# A nanobody against the QueE enzyme of Pseudonocardiaceae

The surface covered by this nanobody ran across several strands of its target, the 7-carboxy-7-deazaguanine synthase QueE from Pseudonocardiaceae, and onto neighboring loops and helices. It mixed aromatic patches with charged side chains.

Target sequence, possibly a single domain: MADAFISFQGEGPMIGHRAAFVRISGHRGSDIAAWLECQRVDLLVLTGDEPLRQQQALVELARSVGTSVRLLVETQGTITPAREVAELVDVFVVNVKLAHSGVARTARIVPEAIAALAVTGKAHWKFVARTISDLGEIADLVEEFALRPVWVVPYGTTPAAVLDGQRRLADAVLGRGWNLSTRLHILL

Starting nanobody: QVQLQESGGGLVQTGGSLRLSCKASGRTFYIELLAWSRQAPGKQREFVASIKASSDNTYYSGSVKGRFTVSRDNAKETVYLQMNDLKPEDSAVYYCAASYDDYYPRIDEDNGYWGRGTQVTVSS

Co-folded model of the target and the binder:
Amino acid sequence: MADAFISFQGEGPMIGHRAAFVRISGHRGSDIAAWLECQRVDLLVLTGDEPLRQQQALVELARSVGTSVRLLVETQGTITPAREVAELVDVFVVNVKLAHSGVARTARIVPEAIAALAVTGKAHWKFVARTISDLGEIADLVEEFALRPVWVVPYGTTPAAVLDGQRRLADAVLGRGWNLSTRLHILL
Amino acid sequence: QVQLQESGGGLVQTGGSLRLSCKASGRTFYIELLAWSRQAPGKQREFVASIKASSDNTYYSGSVKGRFTVSRDNAKETVYLQMNDLKPEDSAVYYCAASYDDYYPRIDEDNGYWGRGTQVTVSS
Repeated sequence: MADAFISFQGEGPMIGHRAAFVRISGHRGSDIAAWLECQRVDLLVLTGDEPLRQQQALVELARSVGTSVRLLVETQGTITPAREVAELVDVFVVNVKLAHSGVARTARIVPEAIAALAVTGKAHWKFVARTISDLGEIADLVEEFALRPVWVVPYGTTPAAVLDGQRRLADAVLGRGWNLSTRLHILL
Repeated sequence: QVQLQESGGGLVQTGGSLRLSCKASGRTFYIELLAWSRQAPGKQREFVASIKASSDNTYYSGSVKGRFTVSRDNAKETVYLQMNDLKPEDSAVYYCAASYDDYYPRIDEDNGYWGRGTQVTVSS
């Protein structure tokens, strides 16, 4: 399982975009910047368990790559970005877990972090949903925190499950005024 | 797609230990969760343990917690299950699984990519 690689963004607002993916795990920013010179990408996706847990490393990497690529951070929405991180990042994709995840609400919904991400004006809110009732939970969060834009991803880890989920959820997502995302990496 | 190959199963006495390995190949860079499940004859496949590909976050079923340890080596694209203090009820075919999703701490039988399994038999 590589810590840096080139692939397509599989979900959300940048779906289908060819990007460099980096899991922050102690990589030096200068090493990543040098690697990027050879890759012909204009999007860098910082991903992994939770990139905002390593904000000093994130800043070092962002400064090393400069403004030649857009910087997208995938986060769970549970850690407040420092001011400098919020300034350096171009896009946050915030993957907020819902009750069906089995994670306690106090662990997955951290109001201070959600509010801080929303205030950046750079956040896209992505939710994995299984059922129509999950859309109701999303609606409650959207109302509570004034979240926009919203992306709904159907849960599924096989192509058939993803397609079935899209069919099941599409009309309701459309009717609520939200965006629907597929899971391109699963369909490939 | 991902292919998974388990190894390390065998016959062991009660109280003994075994270490299972699972080598992943194919489109492995998308893997977010690696897991072990097991199935005894006439029973449903049950979750044993899982580990995230990007961190040391691990999850265990109640029946194995404290006795089994899941780990991984990303450079070797391998996940391990160290099984200690083995009991006859641990006898099963052990399956390795991988998912491109870590939303849940386990991988259901009808989801993800699965290996062919390795037999573990614990004798009294």

Numbering is sequential along each chain and follows no antibody scheme. Nothing was measured in the lab: structures and outcomes alike were computed. Each variant was built on and compared with the baseline, the best design up to that point.

## 1. I31F+Y103K

I31F+Y103K was predicted to destabilize the complex severely. In CDR1, Ile31 had touched the target's Met1 and Arg23. In CDR3, Tyr103 had rested against target Lys97, His100, Ser101 and Val128, where a lysine might be repelled by Lys97. No reliable pose emerged.

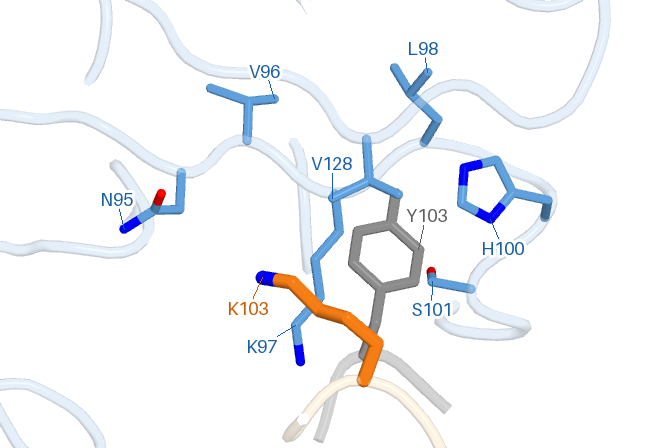
Y103K near target Lys97, His100, Ser101 and Val128, with the old side chain gray, the new one orange and the target's residues blue. In every panel, a dashed line is a polar contact in that particular model; only those that persist from model to model count as bonds in the text.

## 2. S54N+Y103Q

S54N+Y103Q was expected to be a much weaker binder and could not be placed with confidence. Ser54 in CDR2 had hydrogen-bonded to the backbone of target Asp49, beside Arg23 and Gly48. Asparagine may have crowded that spot, while glutamine at 103 offered no ring for packing.

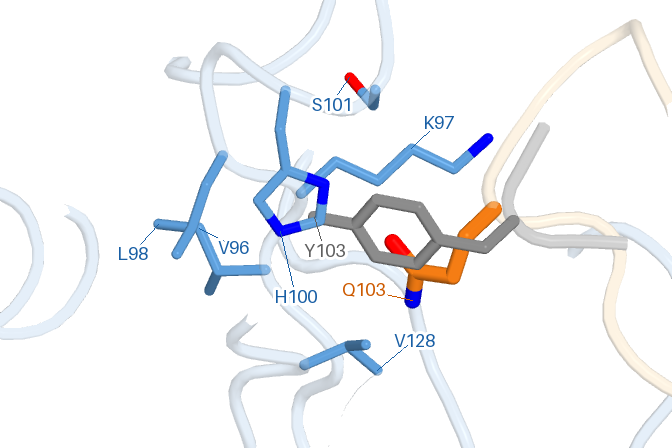
Y103Q beside target Lys97, Leu98, His100 and Ser101.

## 3. Y103F+D110E

Y103F+D110E underperformed badly in silico, leaving the pose uncertain. The nanobody's Asp110 had only grazed target Thr158, so suspicion fell on the lost hydroxyl at 103, although neither substitution was tested alone.

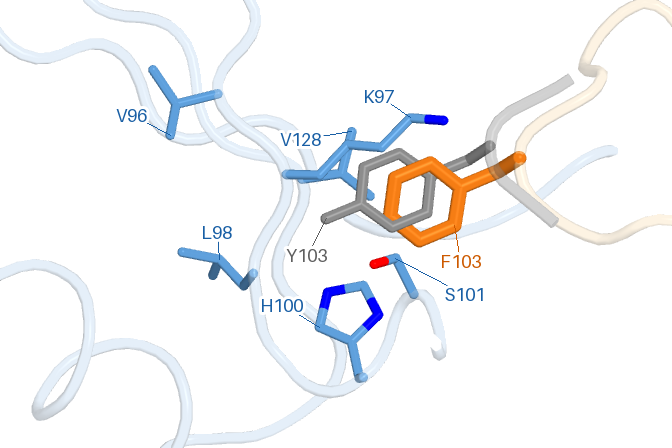
Y103F among target Lys97, Leu98, His100 and Val128.

## 4. F29I+N111Q

F29I+N111Q was a predicted gain and became the baseline. In CDR1, Ile29 still packed against target Phe5, though without Phe29's backbone hydrogen bond to Arg23. In CDR3, the longer Gln111 kept asparagine's contacts with target Thr157 and added a hydrogen bond to its backbone. Either substitution could have been responsible.

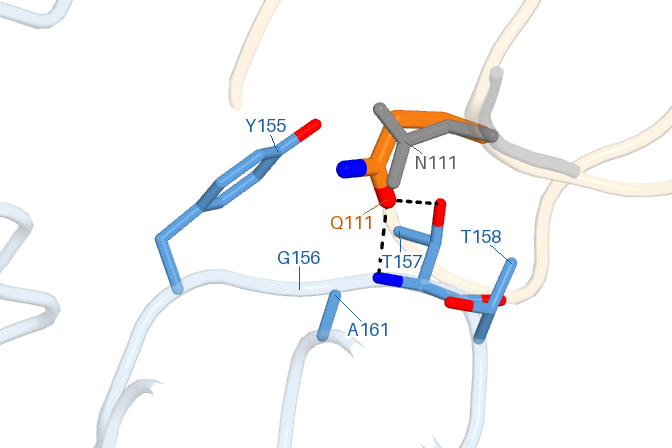
N111Q beside target Tyr155, Thr157 and Thr158.

## 5. R27K+Y30W+D101E

R27K+Y30W+D101E was predicted to stabilize the complex and was carried forward as the baseline. Lys27 retained arginine's hydrogen bond to the backbone of target Leu188. Trp30 gave up tyrosine's hydrogen bond to target Ser7 but packed across Phe5, Ser7, Phe21 and His185, a largely aromatic patch that plausibly suited the broader ring. Glu101 kept the salt bridge to target Arg183 and now leaned on Tyr155 instead of Thr157.

The pose also shifted, bringing the nanobody's Ser55 into a hydrogen bond with target Asp49 and breaking the one between Tyr103 and target Leu98. No single substitution could be credited.

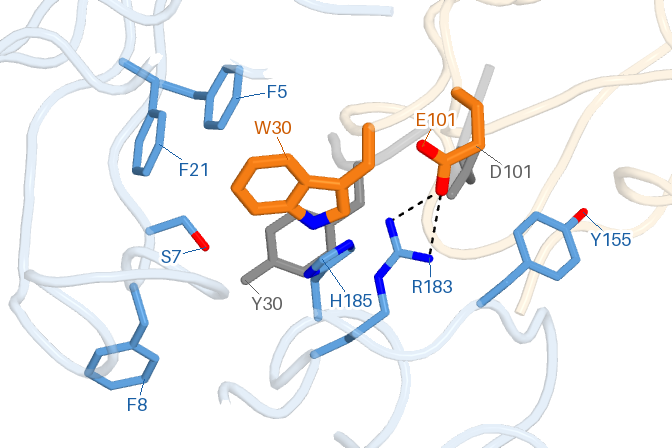
Y30W and D101E with target Phe5, Ser7, Phe21, Tyr155, Arg183 and His185.

## 6. Y103K+Y113H

A large predicted loss followed Y103K+Y113H, with no dependable pose. Lysine again replaced the ring lying against target Lys97, His100 and Ser101. CDR3's Tyr113 had packed on target Thr157 and hydrogen-bonded to its backbone, perhaps beyond a histidine's reach.

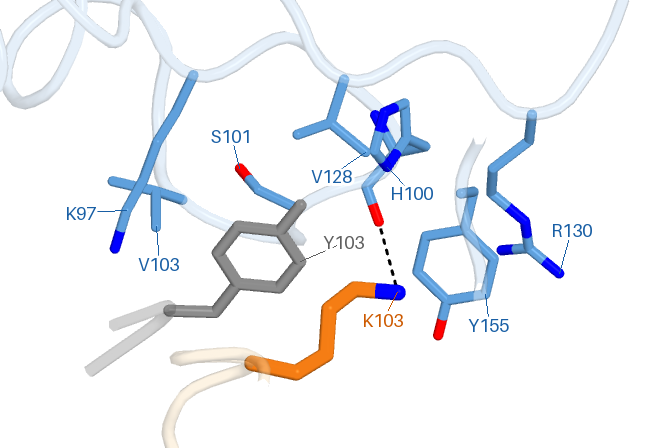
Y103K near target Lys97, His100 and Ser101.

## 7. I29F+Y103I+G112M

I29F+Y103I+G112M was predicted to be very harmful. In a shifted pose, Phe29 packed more widely, including on target Phe21 and Thr47, but its neighbor Trp30 lost Phe5 and Ser7. Ile103 abandoned the tyrosine's site for target Tyr155, and Met112 lacked the backbone hydrogen bond that Gly112 had made to Tyr155. Extra packing in CDR1 apparently could not offset these losses.

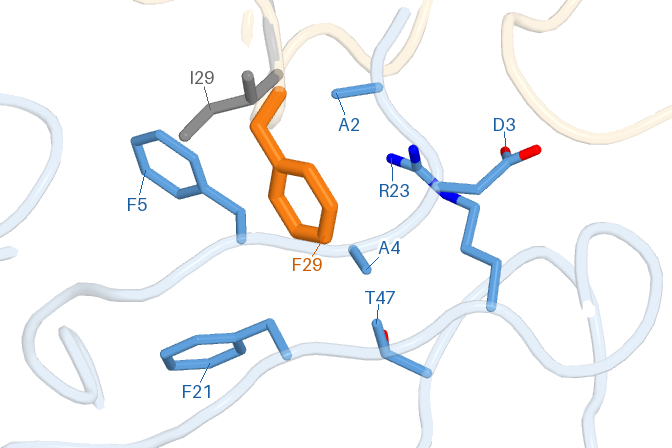
I29F amid target Ala2, Asp3, Phe5, Phe21, Arg23 and Thr47.

## 8. Y100D+D102I

Y100D+D102I was expected to bind far more weakly, and its placement was unreliable. In CDR3, Tyr100 had covered target His185 and Ile186, a poor setting for a small charged group. Asp102 had sat near the like-charged target Asp49, but its hydrogen bond to Gln76 was one an isoleucine side chain could not supply.

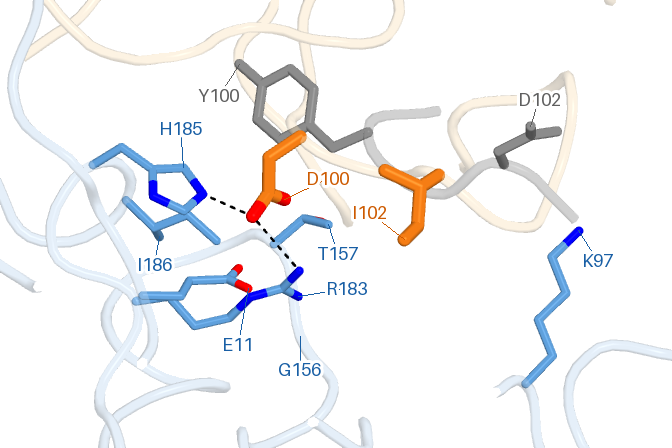
Y100D and D102I near target Lys97, His185 and Ile186.

## 9. T28I+G112L+Y113N

T28I+G112L+Y113N underperformed by a wide margin in silico. Nanobody position 28 made no lasting contact before or after. Leu112 and Asn113 both came away from the target, giving up hydrogen bonds to Tyr155 and Thr157. That loss probably outweighed new salt bridges to target Lys97 and Arg130.

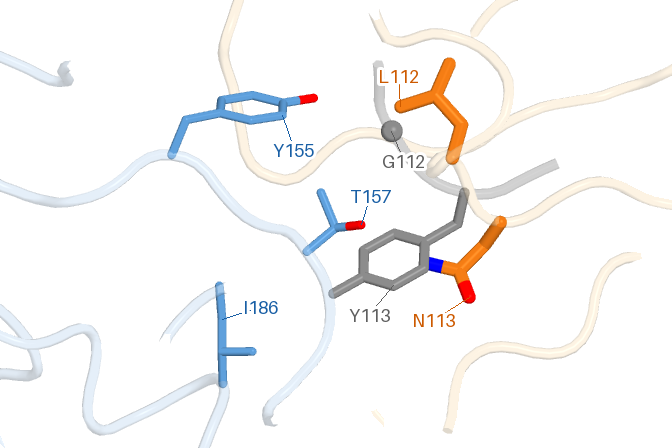
G112L and Y113N near target Tyr155 and Thr157.

## 10. Y103I+G112Q

Y103I+G112Q was predicted to destabilize the complex strongly. Ile103 touched target Ser101 and Tyr155 but not Lys97 or His100. Gln112 merely brushed target Thr157 and lost the bond to Tyr155. Like methionine and leucine, it may have denied the loop the close approach that glycine allowed.

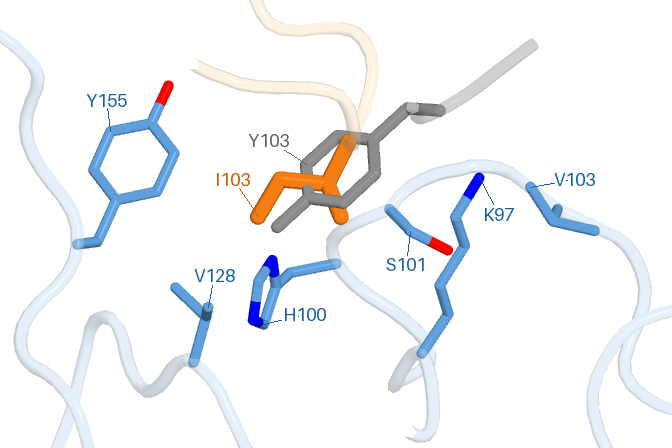
Y103I with target Lys97, His100, Ser101 and Tyr155.

## 11. I31Q+Y103S+Q111Y

For I31Q+Y103S+Q111Y the predicted loss was large, and no convincing pose was found. The nanobody's Ile31 and Gln111 had by now been only marginally in contact. The likelier cause was Ser103, too small to span target Lys97, His100 and Ser101.

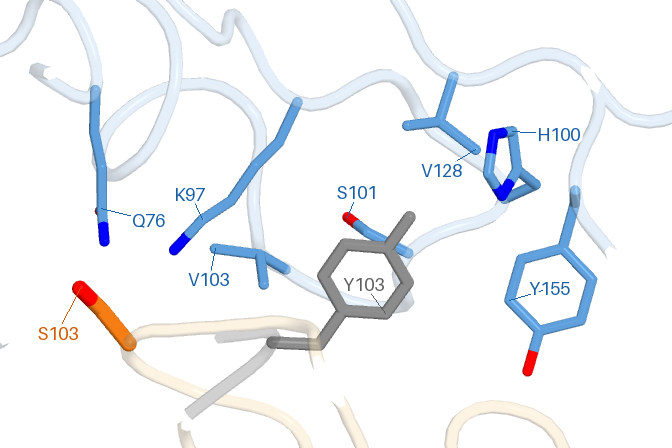
Y103S near target Lys97, His100 and Ser101, with the variant laid onto the earlier design's pose.

## 12. S54A+D110Y+Y113F

S54A+D110Y+Y113F was predicted to be highly harmful. Ala54 touched target Gly48 but lost the hydrogen bond to Asp49. Tyr110 only packed on target Arg130, where Asp110 had formed a salt bridge and a backbone hydrogen bond. Phe113 stayed on target Thr157 without bonding to its backbone. Packing seemed a poor replacement for these polar links.

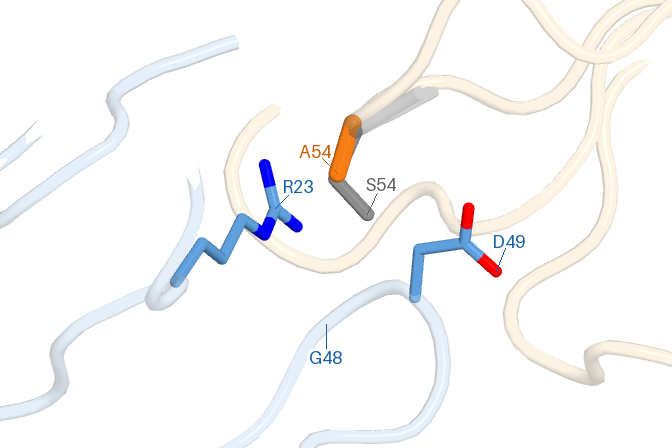
S54A beside target Arg23, Gly48 and Asp49.

## 13. E32D+S55N+D110I

E32D+S55N+D110I was expected to be a far weaker binder and yielded no trustworthy pose. CDR1's Glu32 had only skimmed target Thr47 and Gly48. Asparagine may have fitted target Asp49 less well than Ser55 had, and Ile110 had no charge to pair with target Arg130.

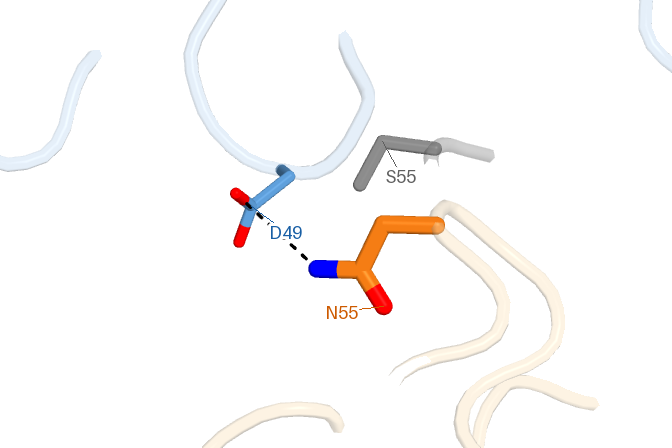
S55N next to target Asp49.

## 14. Y100A+E101V+Y113M

Y100A+E101V+Y113M heavily underperformed in silico, with its pose unresolved. It removed the ring covering target His185 and Ile186, the acid paired with Arg183 and the tyrosine bonded to Thr157. Any of these could have mattered.

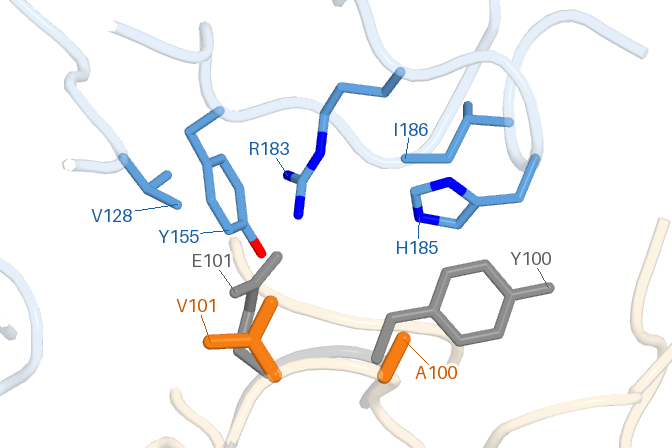
E101V and Y100A near target Tyr155, Arg183, His185 and Ile186, with the variant laid onto the earlier design's pose.

## 15. I29Y+W30H

I29Y+W30H brought a predicted loss, though a more moderate one. Tyr29 kept target Phe5 and added Ser7. His30 hydrogen-bonded to target Ser7 but no longer reached Phe21, suggesting that covering this patch counted for more than the bond. The nanobody's Asp102 also lost its links to target Gln76 and Lys97.

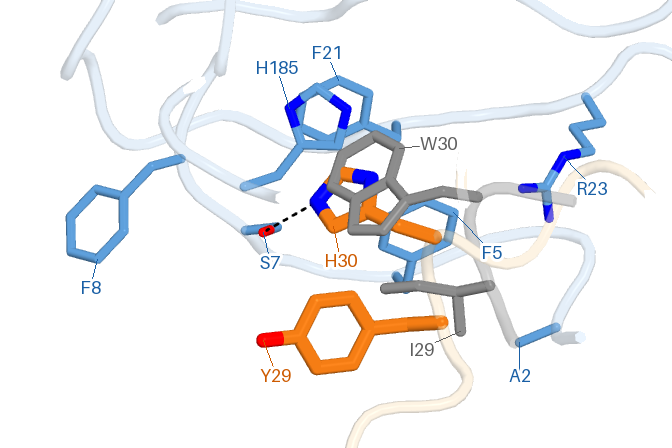
W30H and I29Y against target Phe5, Ser7, Phe21 and His185.

## 16. K27V+Q111T

K27V+Q111T was predicted to destabilize the complex greatly. The short, nonpolar Val27 lost the hydrogen bond to the backbone of target Leu188, while Thr111, like the glutamine before it, made only glancing contact. The pose shifted, and CDR2 lost packing on target Arg23 and Asp49.

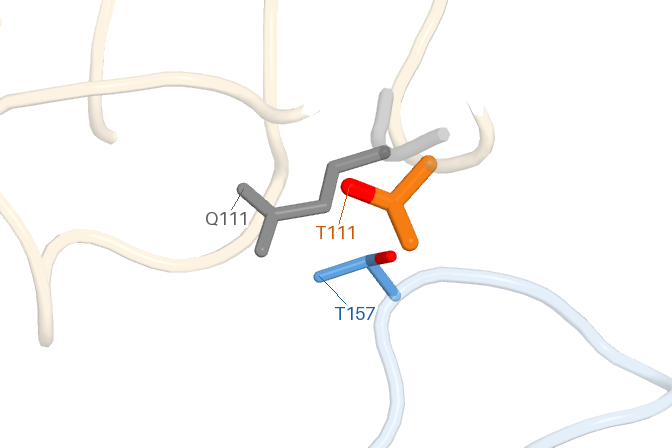
Q111T near target Thr157, with the old binder laid onto the new pose.

## 17. E32L+S55F+Y100F

E32L+S55F+Y100F gave a steep predicted loss. Leu32 remained peripheral, and Phe100 preserved the packing on target His185 and Ile186. Phe55, however, lost serine's hold on target Asp49, an unlikely partner for a nonpolar ring. The nanobody's Trp30 also slipped off target Phe5 and Phe21.

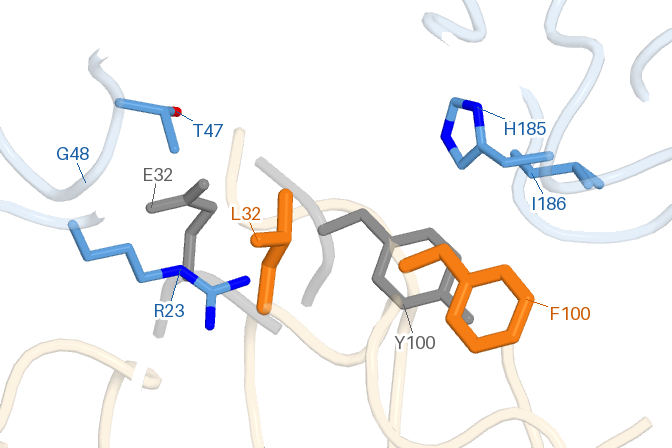
Y100F and E32L with target Arg23, Thr47, Gly48, His185 and Ile186.

## 18. E32K+Q111N

E32K+Q111N was expected to be a much weaker binder. Lys32 made no stable contact, whereas Asn111 packed on target Tyr155 and hydrogen-bonded to Thr157. These local contacts did not explain the result. Reversing a charge near target Arg23 may have contributed, and CDR2 lost packing on Arg23 and Asp49.

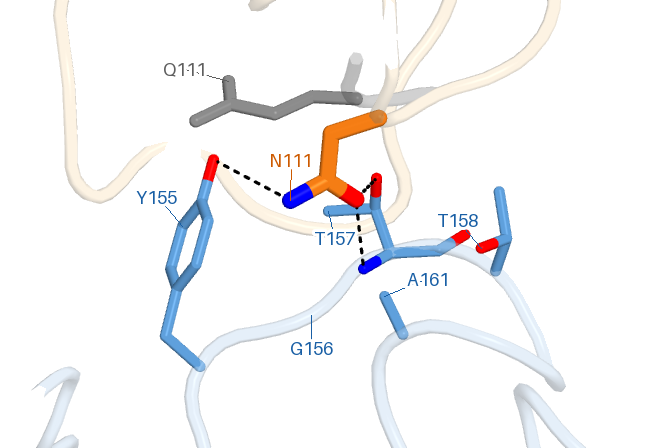
Q111N beside target Tyr155 and Thr157, with the old binder laid onto the new pose.

## The best design

Variant 5, carrying R27K+F29I+Y30W+D101E+N111Q, was the best overall. It outperformed the starting nanobody in silico, and its interface was modelled with confidence.

Final sequence: QVQLQESGGGLVQTGGSLRLSCKASGKTIWIELLAWSRQAPGKQREFVASIKASSDNTYYSGSVKGRFTVSRDNAKETVYLQMNDLKPEDSAVYYCAASYEDYYPRIDEDQGYWGRGTQVTVSS

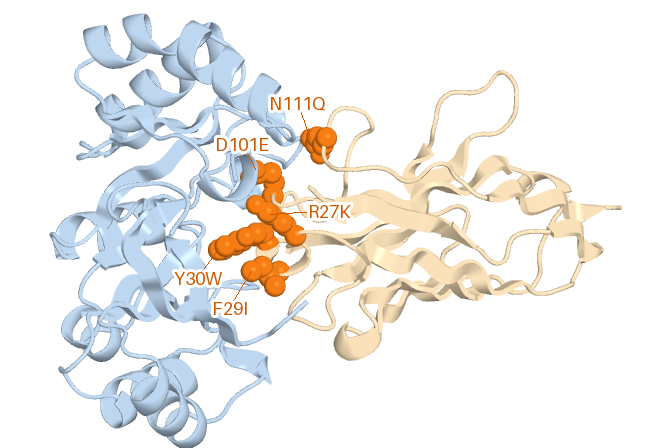
The whole final complex, with the target pale blue, the binder pale orange and the side chains that differ from the start as orange spheres.

## What this target wants from a binder

Substitutions always came in groups, so the preferences at single positions are inferences. In CDR1, the predictions favored a long basic side chain at 27 reaching target Leu188, isoleucine at 29 on Phe5, and tryptophan at 30 across Phe5, Phe21 and His185. In CDR2, they favored small hydroxyl side chains at 54 and 55, beside target Asp49.

In CDR3, they favored an aromatic ring at 100 over target His185 and Ile186, acids at 101 and 110 facing Arg183 and Arg130, and aspartate at 102 bonding to Gln76. Tyrosine was preferred at 103, against target Lys97, His100 and Ser101, and glycine at 112 and tyrosine at 113, along Tyr155 and Thr157. The nanobody's Glu32 and Gln111 also seemed worth keeping, despite their faint final contacts.

The predictions argued against replacing the nanobody's Tyr103, even with phenylalanine, adding a side chain at 112, or trading the polar links to target Asp49, Arg130 and Thr157 for nonpolar bulk.